Target: DUF7352 domain-containing protein from Bacteroidota

Target sequence: MKAIYKYQLPIQETHILELPEGYEIIRVEAIDGLFFLWAIVNTNENHPKTKCYLEFYKTGQPFKSEDLESLSFLGTCKLFIGQELCLYVFENFKPLWT

Starting minibinder: NEEKEELEEELESLEILLEALQELLEKAEEAAEEEDTEEIRKLITYIQSAIMYIRLEIKEVEMMIEEVEEEEEEEEEQNQ

Backbone model:
Amino acid sequence: MKAIYKYQLPIQETHILELPEGYEIIRVEAIDGLFFLWAIVNTNENHPKTKCYLEFYKTGQPFKSEDLESLSFLGTCKLFIGQELCLYVFENFKPLWT
Amino acid sequence: NEEKEELEEELESLEILLEALQELLEKAEEAAEEEDTEEIRKLITYIQSAIMYIRLEIKEVEMMIEEVEEEEEEEEEQNQ
């Protein structure tokens, strides 16, 4: 059986999560200054887990051109640190697979 | 060169700010251990967000320095 689960993320620019294999990320959002991710996941507690790699970028932050090919855009998270900061959230599906 | 020196000065300033924010976070966490309130938790979250932003700025400046260094190498190769 599959369901939508909500995960709270640490306040940091890179993440390695362990999610049920076959997860599908459908939403990312900052709520009250905290980061959250929603994914459709297999709810079987014995279902194997795999690593999910996330990277956060700000407006104007450069990419290495080869890195863009492995990034999949998930959405934005907005923070307030004296002014509004928009963070762009990506999954990296080729970070360190070998 | 003048462009690289400006970037290195900016990087040093960002690193100093990062250290100051990390010290501030440590003090806020100590305060939360003595009296855990919603206000101190929000302060901690705000400081963590600022630290994250500064780390992103540092990464940006470091990449700009690397780009300048690559351009200098290309110019030296062309000037034989």

All structures and outcomes here are computed predictions that have not been tested by experiment.

## Candidate 1: Gln48Trp

When Gln48Trp is introduced into the binder, the complex is predicted to be weaker than with the starting design. Gln48 rests against target Ile11. Tryptophan keeps that contact and adds target Leu34, while binder Thr45 trades target Gly33 for Asp32. These contacts do not explain the decline. The starting design remains the reference, the best design so far and the basis for the next candidate.

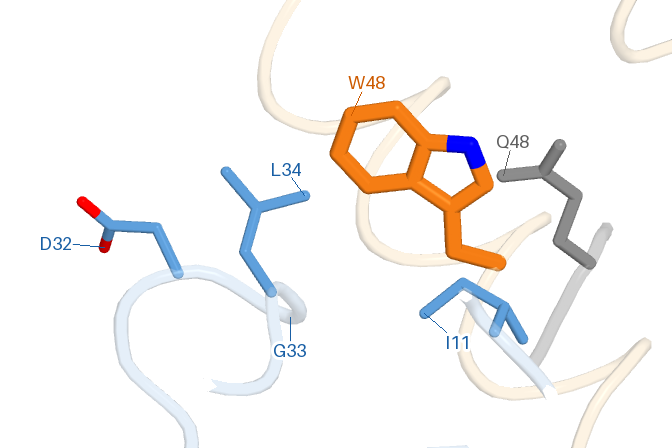
Gln48Trp near target Ile11, Asp32, Gly33 and Leu34, with the old side chain gray, the new one orange and target residues blue. Only one of the repeated predictions is pictured each time, with dashes for its possible hydrogen bonds; the text goes by what most predictions agree on, which may be fewer bonds.

## Candidate 2: Tyr46Trp

Tyr46Trp may leave the binder about as potent as the reference in predicted binding. Either ring lies against Ile81 in a target loop, and the larger one finds no new partner. The change is not kept.

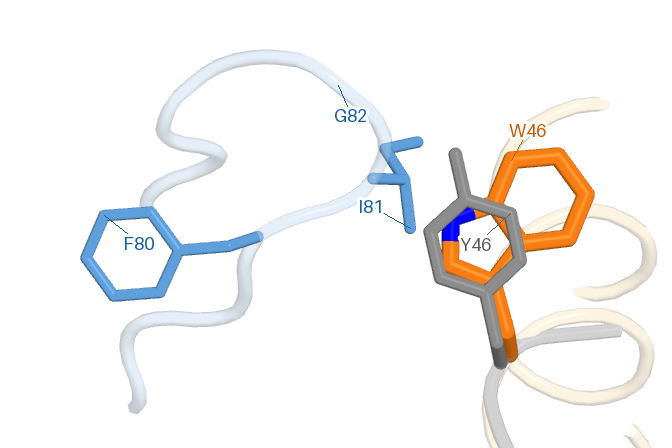
Tyr46Trp beside target Phe80, Ile81 and Gly82.

## Candidate 3: Tyr46Gln + Met63Glu

With Tyr46Gln + Met63Glu, predicted binding weakens sharply. In the reference, Tyr46 covers target Ile81, and Met63 lies along the target's Pro62, Phe63 and Lys64. The candidate cannot be placed reliably on the target. Polar replacements probably suit these largely nonpolar contacts poorly, but neither change can be blamed alone, and both are dropped.

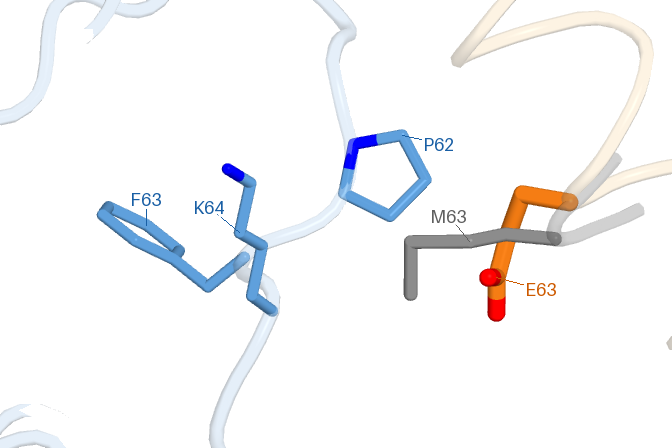
Met63Glu beside target Pro62, Phe63 and Lys64.

## Candidate 4: Arg55Tyr + Leu56Arg

Arg55Tyr + Leu56Arg on the binder: computed binding is down against the reference. Originally, Arg55 forms a salt bridge with target Glu13, and Leu56 touches target Glu13 and Lys58. The binder now docks differently, with Tyr55 against target Ile11, Gly33 and Ile81, and Arg56 hydrogen bonding to target Gln12 and the Ile11 backbone. This arrangement apparently does not repay the loss of the old one, and the reference stands.

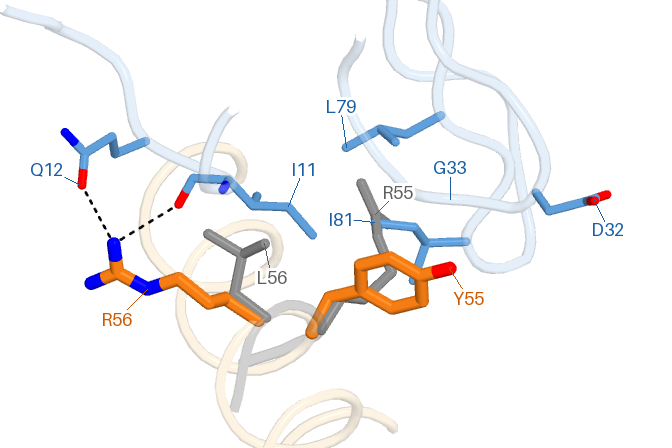
Arg55Tyr + Leu56Arg near target Ile11, Gln12, Gly33 and Ile81, with the old binder laid onto the new pose.

## Candidate 5: Ala50Phe + Leu56Tyr

Following Ala50Phe + Leu56Tyr, the target is expected to be bound far worse than by the reference. Binder Ala50 only grazes target Ile81, whereas Leu56 sits against target Glu13 and Lys58. With two rings in their place, no dependable bound structure emerges. Crowding at either position is a possible cause, and the pair is discarded.

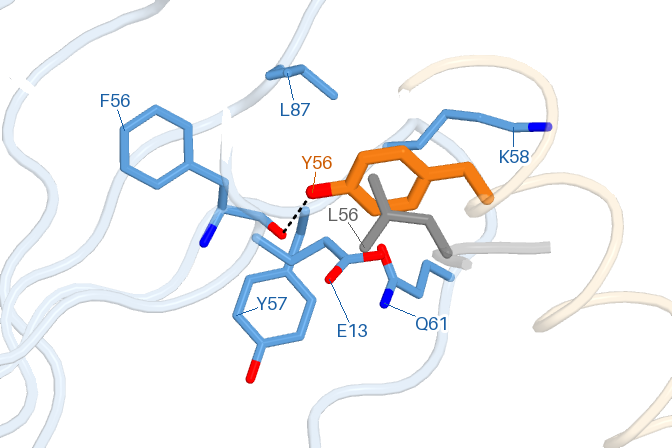
Leu56Tyr among target Glu13, Phe56, Lys58 and Leu87.

## Candidate 6: Arg55Phe + Glu60Asn

When Arg55Phe + Glu60Asn is introduced, the modelled complex is much weaker. The reference has salt bridges from Arg55 to target Glu13 and from Glu60 to target Lys58, and neutral replacements can form neither. That loss may matter, but the docking is uncertain and the two effects cannot be separated. Neither change is kept.

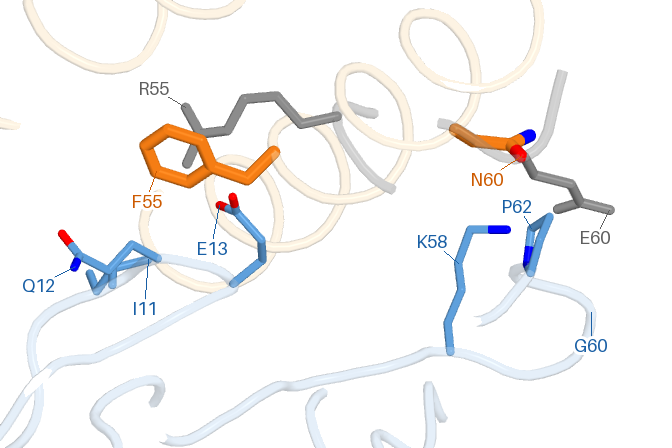
Arg55Phe + Glu60Asn near target Glu13, Lys58 and Pro62.

## Candidate 7: Met52Arg + Leu56Met

Met52Arg + Leu56Met may render the binder far less potent than the reference, according to the prediction. Binder Met52 nestles among target Ile11, Gln12, Glu13, Phe35, Phe56 and Leu87. Burying a charge in this mostly hydrophobic pocket is plausibly costly, although the paired change and the lack of a reliable structure leave that unproven. The reference is retained.

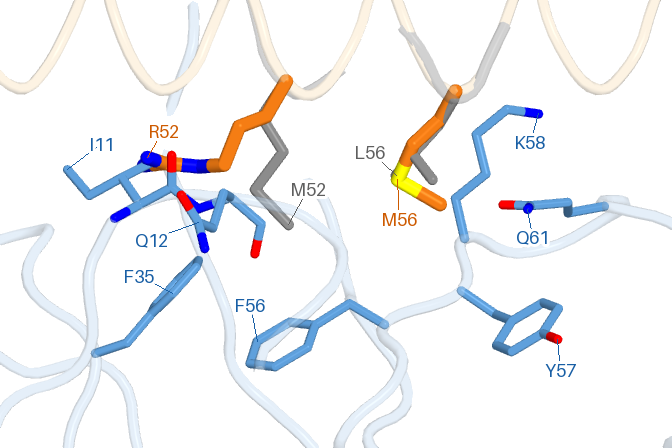
Met52Arg + Leu56Met laid onto the earlier design's pose, near target Ile11, Phe35, Phe56 and Lys58.

## Candidate 8: Tyr53Phe

With Tyr53Phe, predicted binding holds steady. Phenylalanine meets target Lys58, Ile81 and Leu85 just as tyrosine does, though binder Met52 loses touch with target Phe56. The ring seems to do the work here, with little help from the hydroxyl. Tyr53 stays.

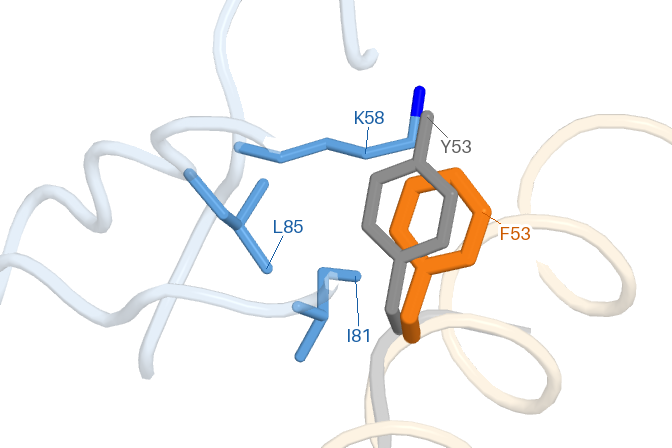
Tyr53Phe against target Lys58, Ile81 and Leu85.

## Candidate 9: Leu56Ala

Leu56Ala on the binder: computed binding is far below the reference. Leucine lies against target Glu13 and Lys58, and trimming it to a methyl group leaves no trustworthy docking. Charged side chains have nonpolar stems, and leucine probably fills the space between these two. This single change marks position 56 as sensitive, and leucine is retained.

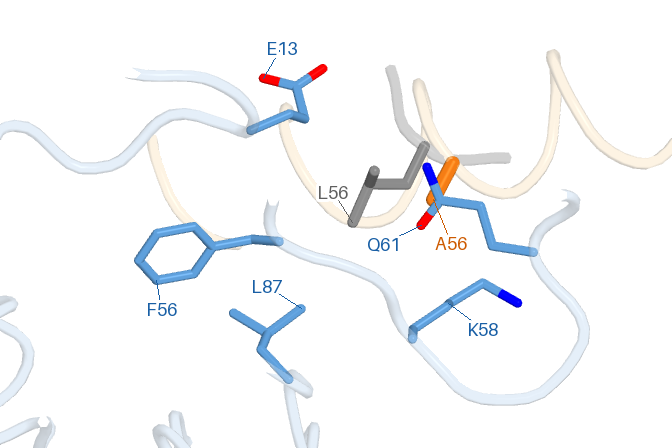
Leu56Ala among target Glu13, Phe56, Lys58 and Leu87.

## Candidate 10: Glu60Gly

Following Glu60Gly, the target is predicted to be bound about as well as by the reference. Glycine gives up the salt bridge to target Lys58 and only brushes Pro62, while binder Leu56 picks up target Gln61. The bridge appears dispensable, perhaps because binder Glu57 also pairs with that lysine. The change is not adopted.

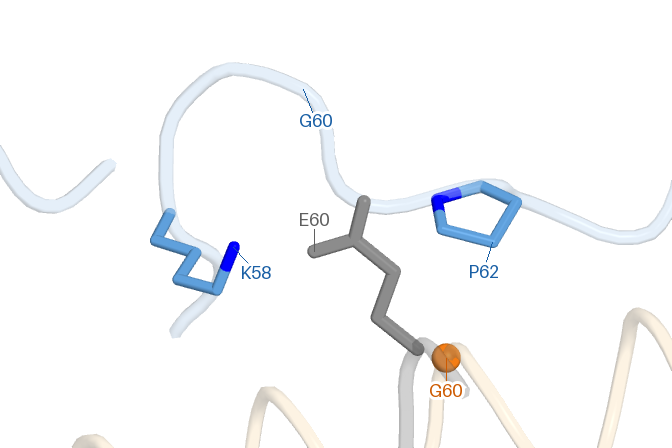
Glu60Gly near target Lys58, Gly60 and Pro62.

## Candidate 11: Tyr46Phe + Leu56Glu

When Tyr46Phe + Leu56Glu is introduced, the predicted complex is far weaker. Phenylalanine preserves the ring that meets target Ile81, whereas glutamate puts a negative charge where leucine touches target Glu13. Given the alanine result, position 56 is the likelier cause, but there is no reliable structure and neither change is tested alone. Both are set aside.

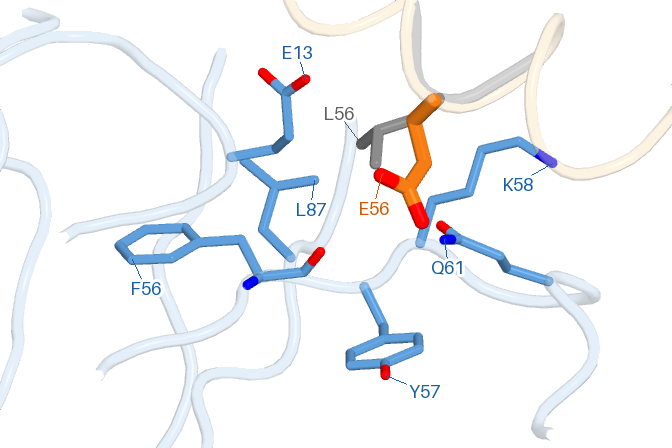
Leu56Glu laid onto the earlier design's pose, near target Glu13, Phe56 and Lys58.

## Candidate 12: Met63Phe

Met63Phe may render the binder more potent than the reference in predicted binding. Its partners remain the target loop residues Pro62, Phe63 and Lys64. A flat, less flexible side chain may fit the proline and its aromatic neighbor more closely than methionine does. This candidate becomes the reference.

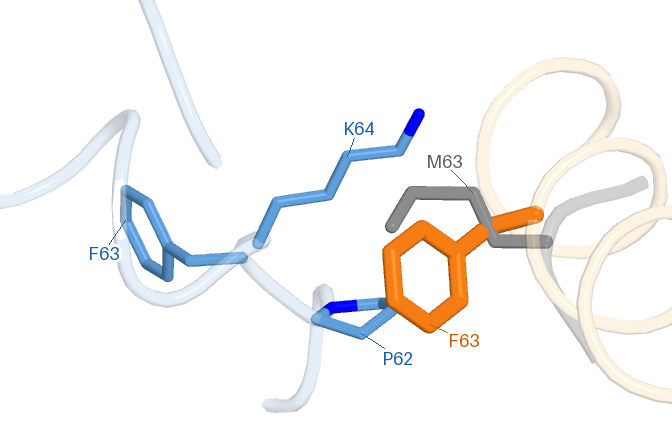
Binder Met63Phe against target Pro62, Phe63 and Lys64.

## Candidate 13: Tyr53Leu + Arg55Tyr

With Tyr53Leu + Arg55Tyr, modelled binding weakens greatly. In the current reference, Tyr53 covers target Ile81 and Leu85, and Arg55 leans on target Glu13. The candidate finds no convincing placement and is dropped. Every candidate that replaces Arg55 has fared worse, but each carries a second change, and losing the ring at 53 could equally be responsible here.

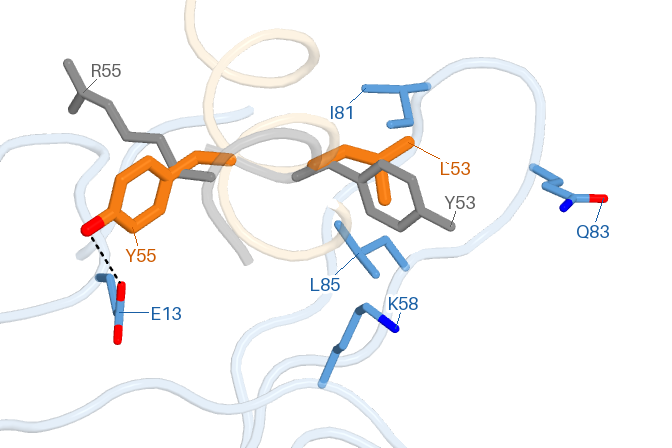
Tyr53Leu + Arg55Tyr near target Glu13, Lys58, Ile81 and Leu85.

## Candidate 14: Met52Leu + Tyr53Phe

Met52Leu + Tyr53Phe on the binder: predicted binding is level with the reference. Leu52 keeps target Ile11, Gln12, Glu13 and Phe35 but falls short of Phe56 and Leu87. Binder Phe53 keeps target Ile81 and Leu85 and adds Lys58. The pocket around position 52 thus seems to accept a shorter hydrophobic residue. The reference is unchanged.

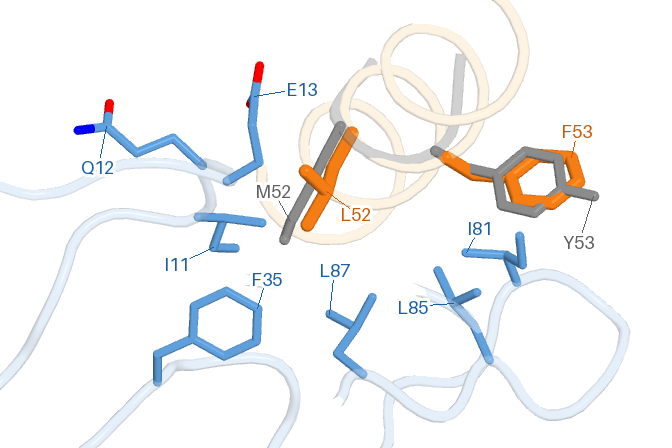
Met52Leu + Tyr53Phe among target Ile11, Phe35, Ile81, Leu85 and Leu87.

## Candidate 15: Thr45Ile + Ala50Leu

Following Thr45Ile + Ala50Leu, the target is expected to be bound better than by the reference. Binder Thr45 touches target Ile11 and Gly33, and isoleucine instead meets Gly33 and Leu34. At position 50, leucine settles onto target Ile81, which alanine scarcely reaches. Added hydrophobic coverage of these loops is a likely reason, though the credit cannot be divided. Both changes enter the reference.

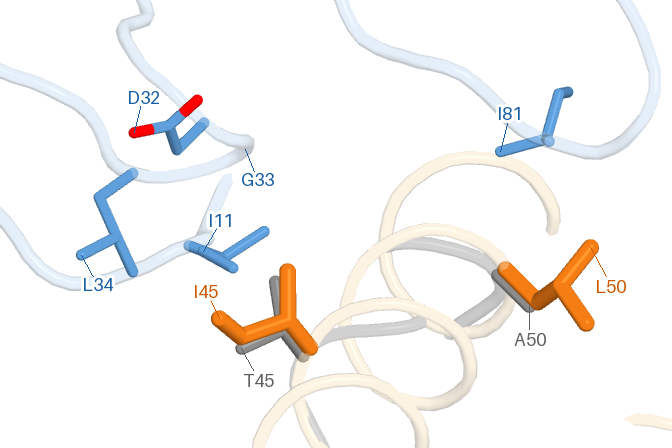
Thr45Ile + Ala50Leu near target Ile11, Gly33, Leu34 and Ile81.

## Candidate 16: Leu56Met

When Leu56Met is introduced, the computed complex is about as tight as before. Methionine keeps target Glu13 and Lys58 and extends to Tyr57 and Leu87. Nearby gains and losses may cancel: binder Arg55 regains its salt bridge to target Glu13, for example, while binder Met52 loses target Phe56. Leucine stays. This tolerance points to Met52Arg as the main problem in candidate 7, although the reference has since changed.

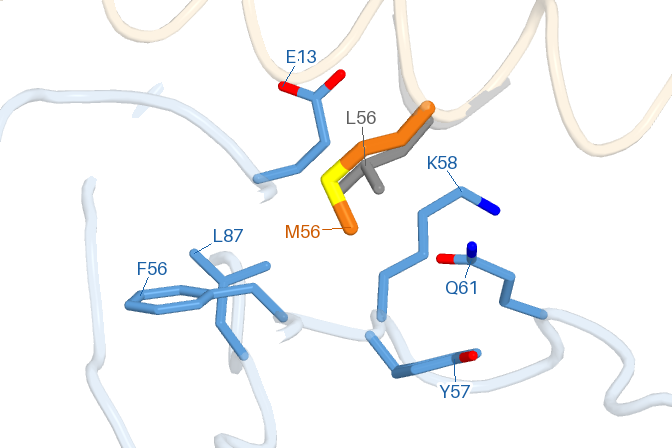
Leu56Met among target Glu13, Tyr57, Lys58 and Leu87.

## Candidate 17: Glu60Met + Phe63His

Glu60Met + Phe63His may make the binder less potent than the reference, as modelled. Position 60 exchanges its salt bridge to target Lys58 and its contact with Pro62 for a contact with Gln61. Binder His63 keeps target Pro62 but loses the target's Phe63 and Lys64. Since glycine is tolerated at 60, reduced loop coverage by histidine is the more plausible cause, though methionine may contribute. Neither is kept.

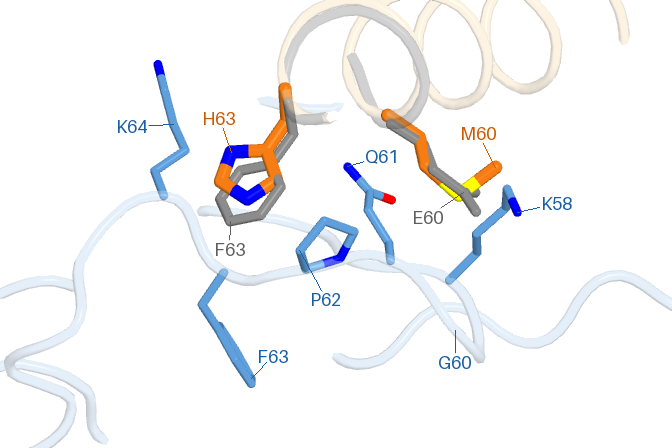
Binder Glu60Met + Phe63His near target Lys58, Gln61, Pro62, Phe63 and Lys64.

## Candidate 18: Ser49Phe

With Ser49Phe, predicted binding weakens. Serine only skims target Ile11, Leu79, Phe80 and Ile81, while phenylalanine presses on Ile11, Gly33, Phe35 and Leu79. However, binder Ile45, Tyr46 and Leu50 lose their respective contacts with target Gly33, Phe80 and Ile81. The ring may act as a wedge that lifts its neighbors away. Serine stays.

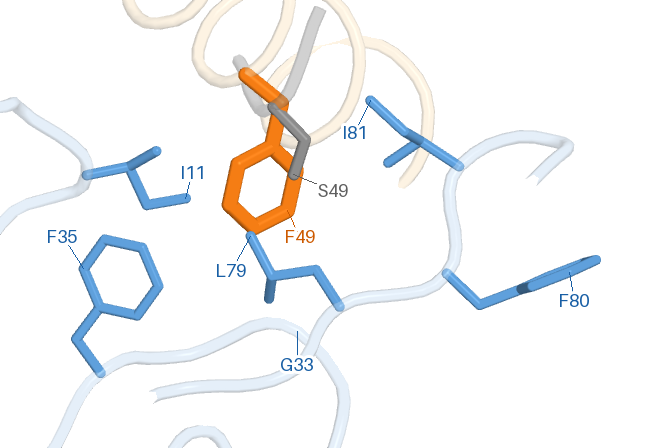
Ser49Phe among target Ile11, Gly33, Phe35, Leu79 and Ile81.

## Candidate 19: Glu57Asp + Met64Tyr

Glu57Asp + Met64Tyr on the binder: predicted binding is up against the reference. The shorter Asp57 keeps the salt bridge to target Lys58 but no longer lies against that residue. Binder Tyr64 reaches target Pro62, where methionine has no consistent partner, and binder Ser49 and Tyr53 both gain target Leu79. Wider loop coverage or better seating of the helix could explain the gain. The changes are not tested separately, and both are kept.

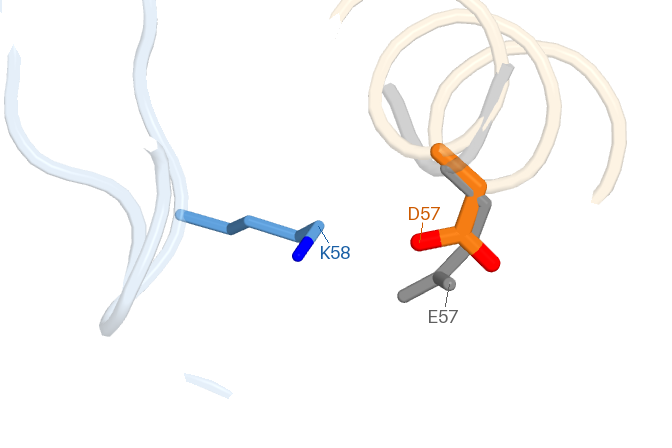
Glu57Asp beside target Lys58.

## What the predictions favor

Candidate 19 is the best design overall. It carries Thr45Ile + Ala50Leu + Glu57Asp + Met63Phe + Met64Tyr and is predicted to bind far better than the starting design, with a confidently modelled interface.

Final sequence: NEEKEELEEELESLEILLEALQELLEKAEEAAEEEDTEEIRKLIIYIQSLIMYIRLDIKEVEFYIEEVEEEEEEEEEQNQ

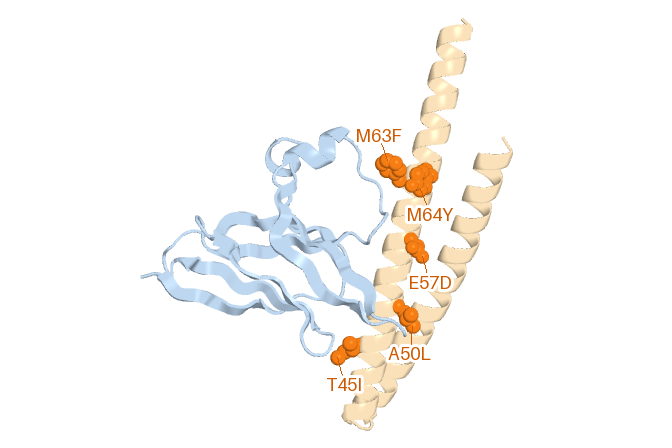
The final complex, with the target pale blue, the binder pale orange and side chains that differ from the start as orange spheres.

The binder's second helix carries the interface, and the predictions favor a hydrophobic center on it. Position 52 suits methionine, or apparently leucine, in the pocket by target Ile11 and Phe35. Position 53 suits tyrosine or phenylalanine over target Ile81 and Leu85, and position 56 suits leucine or methionine between target Glu13 and Lys58.

The predicted gains lie around that center. Toward one end, binder Ile45 and Leu50 are favored as a pair against target Leu34 and Ile81, with an aromatic residue retained at 46 and a small one at 49. Toward the other, binder Phe63 is favored on the target's Pro62 loop, and Tyr64 on the same loop is favored together with Asp57 opposite target Lys58. Binder Arg55 is prudent to keep near target Glu13, whereas the salt bridge from binder Glu60 appears optional.

The single changes argue against alanine at 56 and bulky rings at 48 or 49, even when those rings add contacts. With less certainty, the paired changes argue against charge at 52 or 56 and polar side chains at 63.